# Reshaping a minibinder for a ferredoxin

The target is ferredoxin from Pseudoramibacter alactolyticus: MPITNGPLPMFRERKRKDNQSHDSKRRKKQMAKAKADTDLCKGCRLCVGVCPVKAIEPLTEVNKKGYEIIRIDEEACIGCGQCYVMCPDYVFTVE

The starting minibinder is: PPSRRERLRILLEKLGELMKRQLEYNGEDGAEYMREEYKGVRDRSIEEKMEVITELIVDMARSNGDMEAVREARRLYREFIRILRQ

In silico complex, binder last:
């Protein structure tokens, strides 16, 4: 099975396959999620496009300034931070 | 015809698909790598942000032997910058 999955991970290495039982690092990574302060949103939708897992849904609901906002599907979010980087209005944090 | 904003969003969606492909190669830890590489990038200009995102996709794609994704990411970056500057 390992041979047919394409190349070994080269980029930065999890070369070691430790025992798969509990690993606290993995639990911390799974807990990182994007959060949105939609009062800051100006409806540009760049985040919707850039999200690699399409966890960000555009809504027709508006914030106090009348901009259409978004919602994050936290279960789908992988905490990668692409929305955090892209947003010009500081809507997102990743924790 | 699509607005400038819609054109930029479509290009970002294509970049997102390329990143998704790299995450499928790299497994669950790729998201942590992205998050670490994105530290300190939030305050840069949108052009600088696009360069960082594109370089990250290219680095991951080269590491995974996905030269089609390397070429596509660079093409999408150039088009995004061209439209942004219109």

Every structure and binding outcome here comes from computational prediction, and none has been measured.

## The binder's middle loop and neighboring helices

If R42L were the only difference from the starting design, would predicted binding remain the same?

Result: No, it is predicted to fall sharply. The binder's Arg42, in the loop between helices 2 and 3, lies against the target's Tyr84 and Tyr90 and hydrogen-bonds to the backbone of its Phe92. Leucine touches target Tyr84 and Val85, but loses Tyr90 and cannot make that side-chain bond. The binder also shifts, breaking a backbone bond between its Arg35 and target Cys80. Arginine's reach and polar tip probably help anchor the loop. The starting design remains the current lead.

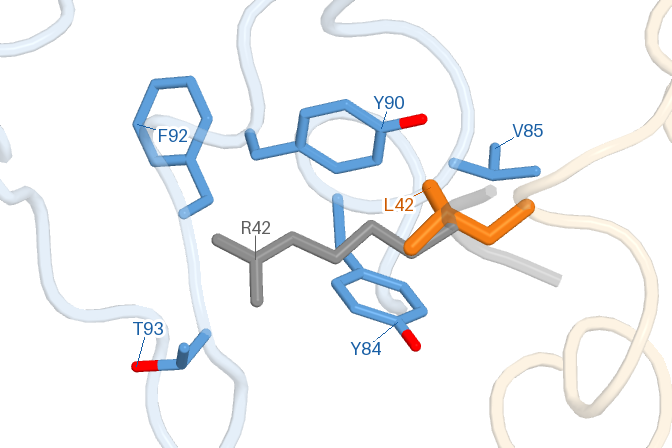
R42L, with the old side chain in gray, the new one in orange, and target residues Tyr84, Val85, Tyr90 and Phe92 in blue. In every panel, a dashed line is a polar contact in that particular model; the text follows the consensus of the predictions, so the two can differ.

What would you expect if L15F were applied to the binder?

Result: Expect stronger binding. Neither leucine nor phenylalanine at this helix 1 position keeps up a contact with the target, and binder Arg9 loses touch with target Arg45. The ring may improve packing within the binder, but the contacts do not explain the gain. This candidate becomes the current lead.

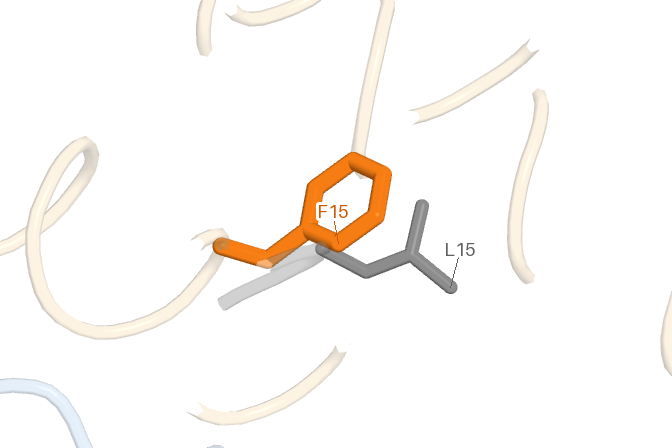
L15F, with no target residue near enough to be drawn.

Does K49Q improve predicted binding, or is it a liability?

Result: It is predicted to be a serious liability. On binder helix 3, glutamine rests against target Val85 and hydrogen-bonds to its backbone, just as Lys49 does. Binder Arg35 even gains contacts with the target's Ile78, Gly79 and Cys80. Losing lysine's positive charge may matter, though the contacts leave the drop unexplained. Lys49 stays.

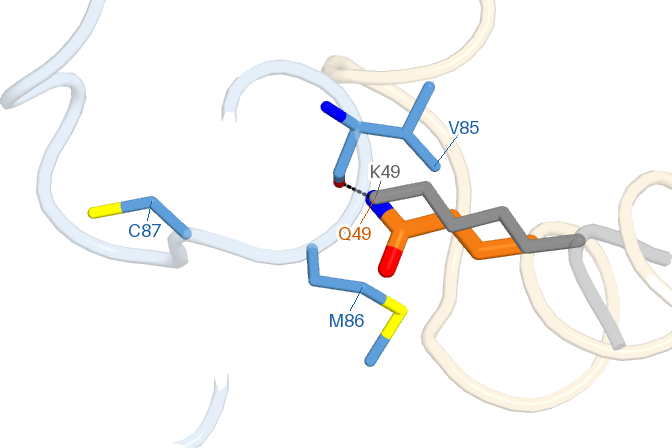
K49Q beside the target's Val85, Met86 and Cys87.

Is the G16R candidate expected to bind more tightly or more loosely than the current lead?

Result: Much more loosely, according to the prediction. Gly16 on binder helix 1 only grazes the target around Gly49, Val50 and Pro52. Arginine adds packing there and a hydrogen bond to the target's Gly49 backbone, but puts a positive charge beside target Lys54. The binder shifts, and its Lys20 leaves target Pro52. Crowding and repulsion plausibly outweigh the new contacts, and glycine stays.

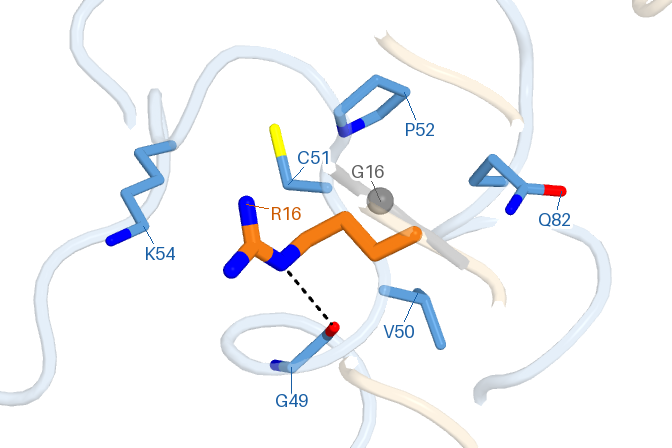
G16R among the target's Gly49, Val50, Cys51, Pro52 and Lys54.

What does Y38L do to the modelled strength of the complex?

Result: It greatly weakens the modelled complex. Tyr38 on binder helix 2 covers the target's Gly81, Gln82 and Val85 and hydrogen-bonds to that glutamine. Leucine keeps the same neighbors without the bond. Binder Ala31 also loses target Cys80, and new contacts with target Arg45 and Met86 do not compensate. The missing ring or the missing hydroxyl could be responsible, since this swap removes both. Tyrosine is retained.

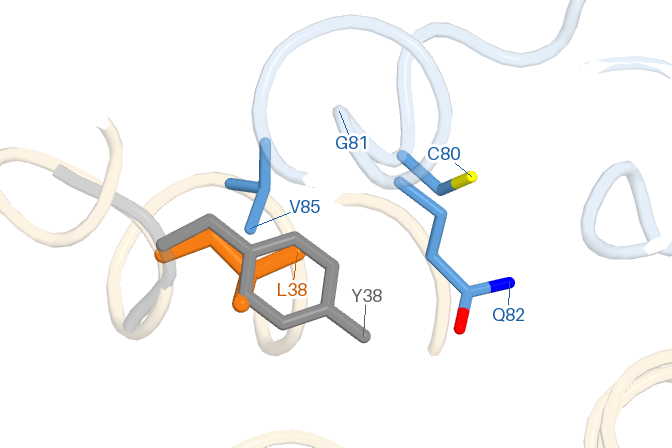
Y38L against the target's Cys80, Gly81, Gln82 and Val85.

## Around the target's Tyr90, Ile3 and Pro52

Is the D43I+Y77M candidate predicted to hold the target more tightly?

Result: Seemingly not; its predicted grip loosens a great deal. The binder's loop residue Asp43 hydrogen-bonds to target Tyr90, which isoleucine hardly reaches. On binder helix 4, methionine gives up Tyr77's contact with target Ile3. The binder moves, and helix 2 loses contacts with target Cys80 and Gln82. The lost loop bond is a reasonable suspect, but the swaps arrive together. Neither is kept.

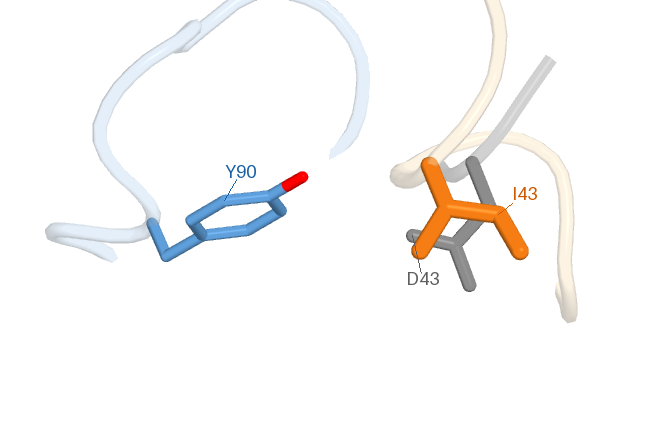
D43I next to the target's Tyr90.

If R74A were the only difference from the current lead, would predicted binding remain the same?

Result: Yes, it is predicted to stay about the same. Shortening Arg74 on binder helix 4 removes its contact with target Ile3, while binder Arg9 regains target Arg45. The contact near the target's N-terminus therefore looks dispensable. The lead is unchanged.

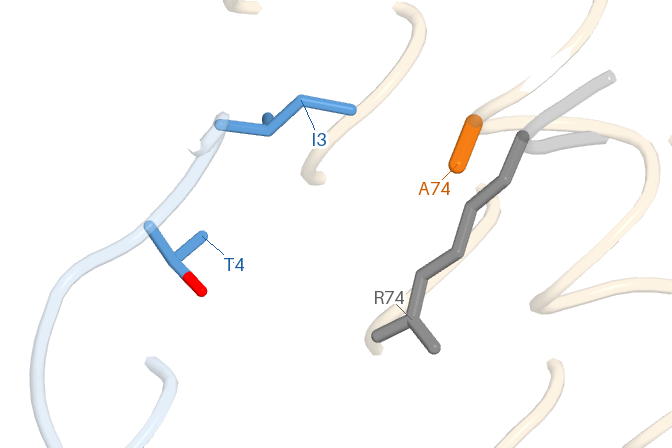
R74A near the target's Ile3 and Thr4.

What would you expect from applying K20G to the current lead?

Result: Expect tighter binding. Lys20 on binder helix 1 leans on target Pro52, whereas glycine scarcely meets it. No new contact accounts for the improvement. One possibility is that removing a long, positively charged side chain suits a region that also holds the target's Lys54. K20G joins L15F in the current lead.

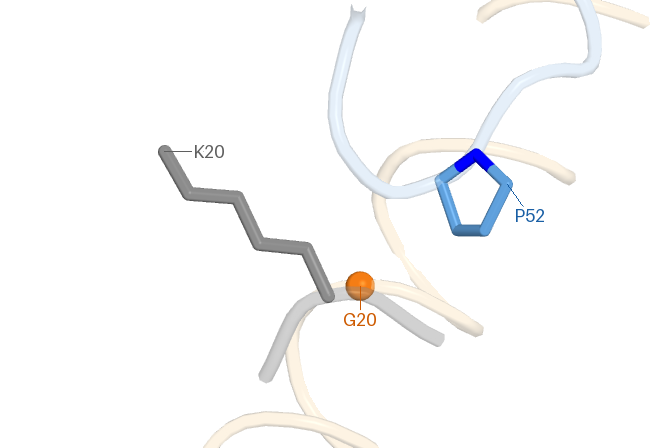
K20G beside the target's Pro52.

## Helix 2 and the target's Cys80 region

Is R35E+Y77R predicted to improve binding, or is it a liability?

Result: It is a major liability in the prediction. Arg35 on binder helix 2 reaches the target's Ala32 and Val94 and hydrogen-bonds to the backbone at its Gly79 and Cys80. Glutamate merely rests against target Cys80, and the binder changes position. Binder residue 77 has no lasting target contact before or after. That points toward the loss of Arg35, although the pair does not isolate it. Both swaps are dropped.

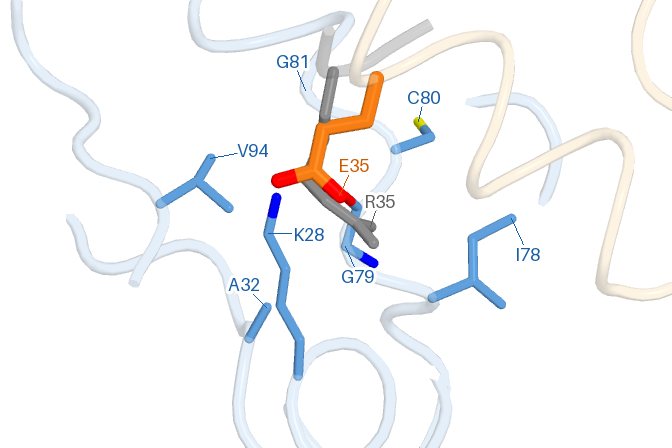
R35E with the target's Ala32, Ile78, Gly79, Cys80 and Val94.

Should we expect L12K+A31M to bind more tightly or more loosely than the current lead?

Result: Far more loosely, the model predicts. Leu12 on binder helix 1 touches the target's Leu46 and Met86, and lysine keeps only Leu46. Ala31 on binder helix 2 touches the target's Ile78 and Cys80, and methionine keeps only Ile78. The backbone bond between binder Arg35 and target Cys80 also disappears. A charge beside a hydrophobic patch, extra bulk in a snug site, or both could be responsible. The lead stands.

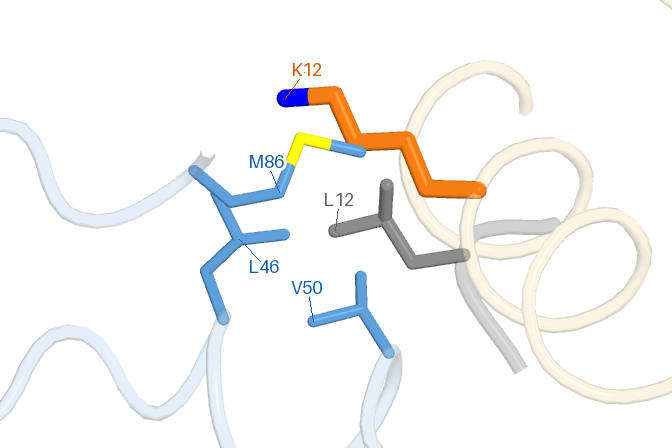
L12K facing the target's Leu46, Val50 and Met86.

What does Y38F do to the computed strength of the complex?

Result: Nothing notable is predicted. Phenylalanine loses the hydrogen bond to target Gln82 but still covers the target's Gly81, Gln82 and Val85, and adds Cys80. Leucine also lacks that bond and fares much worse, so the broad aromatic ring appears to matter more than the hydroxyl. The lead keeps Tyr38.

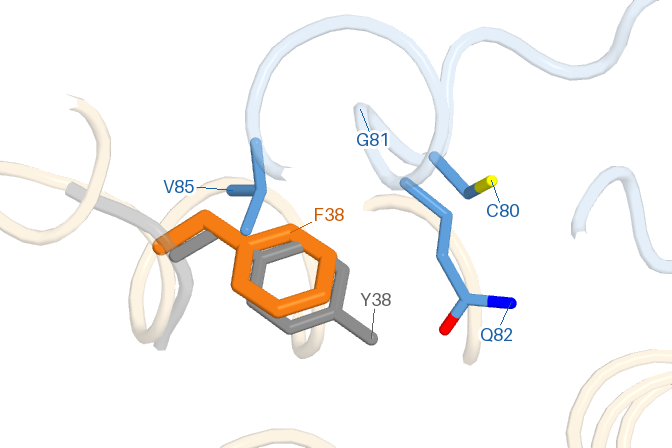
Y38F against the target's Cys80, Gly81, Gln82 and Val85.

## Along helices 1 and 3

Does the R62D candidate hold the target more tightly in the model?

Result: Seemingly not; its modelled grip stays similar. Arg62 on binder helix 3 only brushes the target's Thr4 and Gly6, and aspartate makes no persistent contact. Reversing the charge probably matters little because the position is so lightly engaged. The swap is not carried forward.

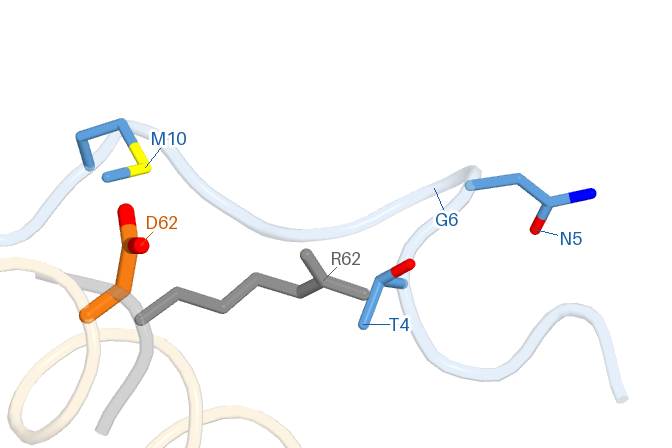
R62D near the target's Thr4, Asn5, Gly6 and Met10.

If L12A+I46M were all that differed from the current lead, would predicted binding remain the same?

Result: No, it is predicted to increase. Binder Ala12 keeps target Leu46 but releases Met86, while binder residue 46, on helix 3, trades target Met86 for Pro88. Elsewhere, binder Gly40 gains a backbone hydrogen bond to target Tyr84, and the binder's Arg9 and Met19 meet the target's Arg45 and Gln82, respectively. Binder Leu23 loses target Ile78.

The gain may come from this broader repacking, and neither swap can take sole credit. It also suggests that losing the Met86 contact is not enough to explain the L12K+A31M outcome. Both new swaps enter the current lead.

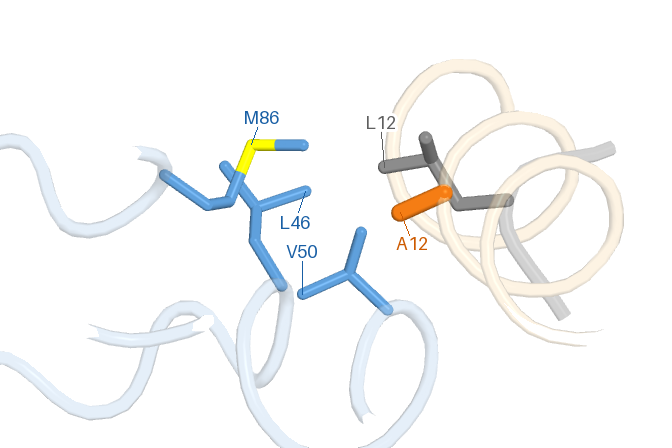
L12A facing the target's Leu46, Val50 and Met86.

What would you expect if the binder carried N26L?

Result: Expect roughly unchanged binding. Asn26 on binder helix 1 skims target Met10, and leucine finds no regular partner, so the added hydrophobic surface apparently goes unused. The bond from binder Gly40 to target Tyr84 disappears without a clear cost, suggesting it is not essential. The lead keeps asparagine.

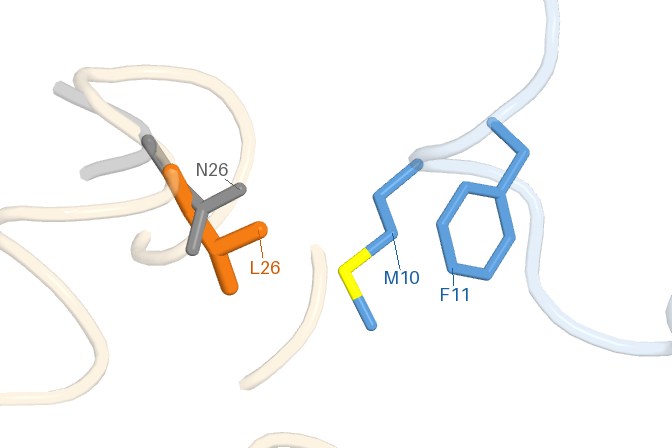
N26L near the target's Met10 and Phe11.

Does D59I improve computed binding, or is it a liability?

Result: Neither; it is predicted to be neutral. Asp59 on binder helix 3 makes only glancing contact with target Phe11, and isoleucine does likewise with target Thr4. Binder Leu56 also settles against that threonine. Neither side chain at position 59 seems engaged enough to matter, and the lead is unchanged.

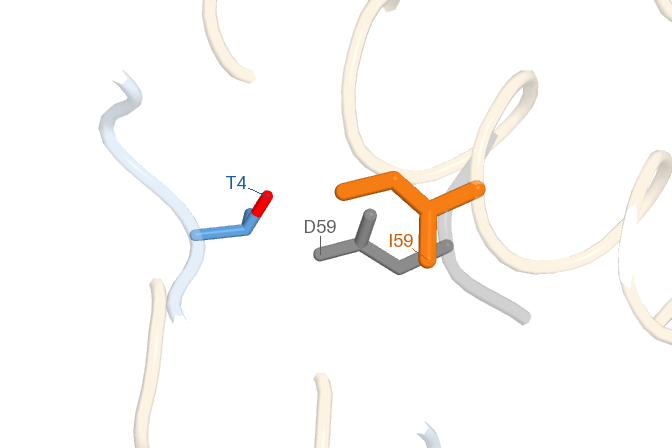
D59I beside the target's Thr4.

Is the L8V candidate predicted to bind more tightly or more loosely than the current lead?

Result: Neither; it is expected to bind about as well. On binder helix 1, valine sits against target Leu46, which Leu8 only grazes. Meanwhile, binder Met46 loses target Pro88. These small packing changes may offset each other. Leucine stays.

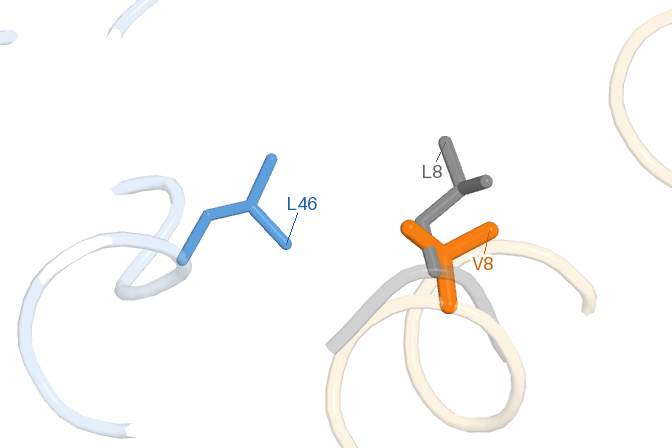
L8V next to the target's Leu46.

What does E13F+R62F do to the predicted strength of the complex?

Result: The prediction shows little change. On binder helix 1, Phe13 keeps glutamate's contact with target Gly49 and adds target Lys54. On helix 3, binder Phe62 just brushes target Arg12, and elsewhere binder Tyr77 regains target Ile3. The new rings meet a glycine and charged residues, which probably offer little hydrophobic shelter. Neither swap is adopted.

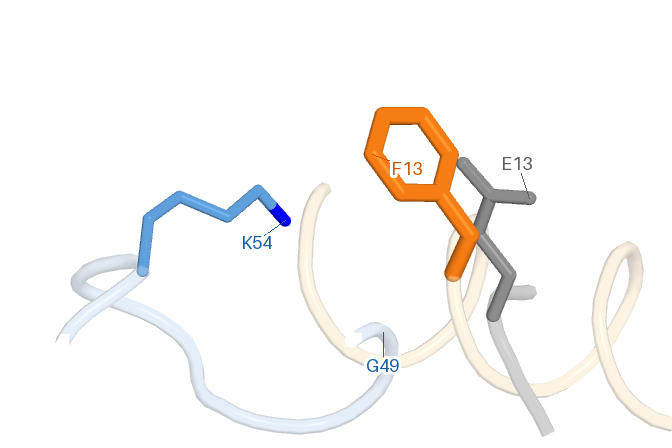
E13F beside the target's Gly49 and Lys54.

## Near the target's Leu8 and Phe11

Is the S63Y candidate expected to hold on more tightly?

Result: Seemingly not; its computed grip is similar. Tyrosine on binder helix 3 lies against target Phe11, which Ser63 hardly touches. Aromatic rings often pair well, but this contact seems to add little, in keeping with other swaps facing the target's N-terminal stretch. Serine remains.

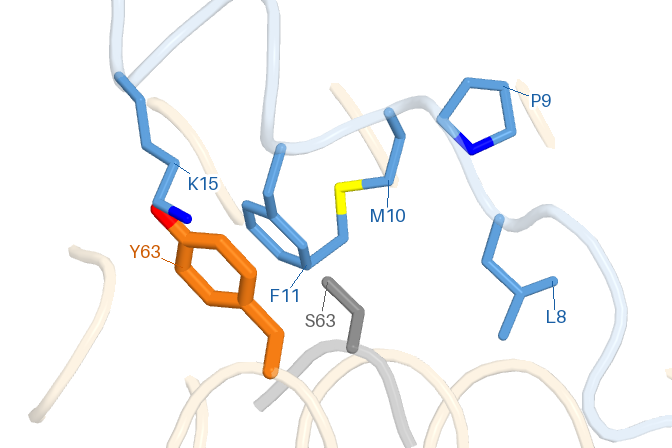
S63Y with the target's Leu8, Pro9, Met10, Phe11 and Lys15.

If G65S were the only change to the current lead, would predicted binding remain the same?

Result: Yes, it is expected to stay much the same. Neither glycine nor serine in this binder loop holds a target contact, so the new hydroxyl has no evident role at the interface. The bond between binder Gly40 and target Tyr84 again vanishes without a clear penalty. The lead is unchanged.

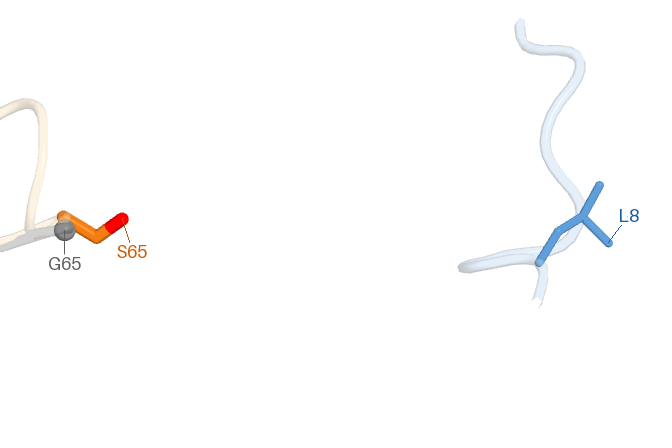
G65S near the target's Leu8.

## The whole interface

The best design overall carries L12A+L15F+K20G+I46M and is predicted to bind far better than the starting minibinder.

Its sequence is: PPSRRERLRILAEKFGELMGRQLEYNGEDGAEYMREEYKGVRDRSMEEKMEVITELIVDMARSNGDMEAVREARRLYREFIRILRQ

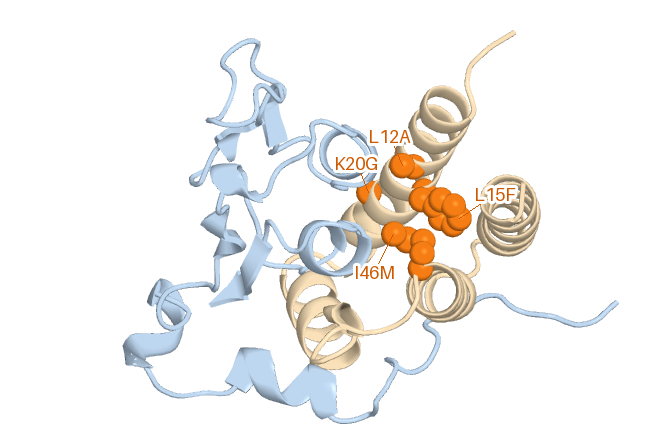
The final complex, with the target in pale blue, the binder in pale orange, and side chains that differ from the start as orange spheres.

The predictions favor a binder that grips the target from Ile78 to Val94. Arginines at binder positions 35 and 42 appear central, combining long packing surfaces with hydrogen bonds to the target's backbone, although the evidence for Arg35 comes from a paired swap. Binder position 38 favors an aromatic ring, tyrosine or phenylalanine, over target Gly81, Gln82 and Val85. Binder position 49 strongly favors lysine over glutamine.

On binder helix 1, the predictions favor phenylalanine at 15 and glycine at 16 and 20, where the helix passes target Pro52. Alanine at binder position 12 and methionine at 46 are favored as a pair. Swaps facing only the target's N-terminal stretch make little predicted difference.

The predictions argue against leucine at binder positions 38 or 42 and against bulky positive side chains near the target's Pro52 and Lys54. Paired swaps also suggest caution about removing the binder's Asp43, charging position 12 or enlarging Ala31. Above all, they favor keeping the binder's aromatic ring and backbone-binding side chains in place while leaving helix 1 room to lie against the target.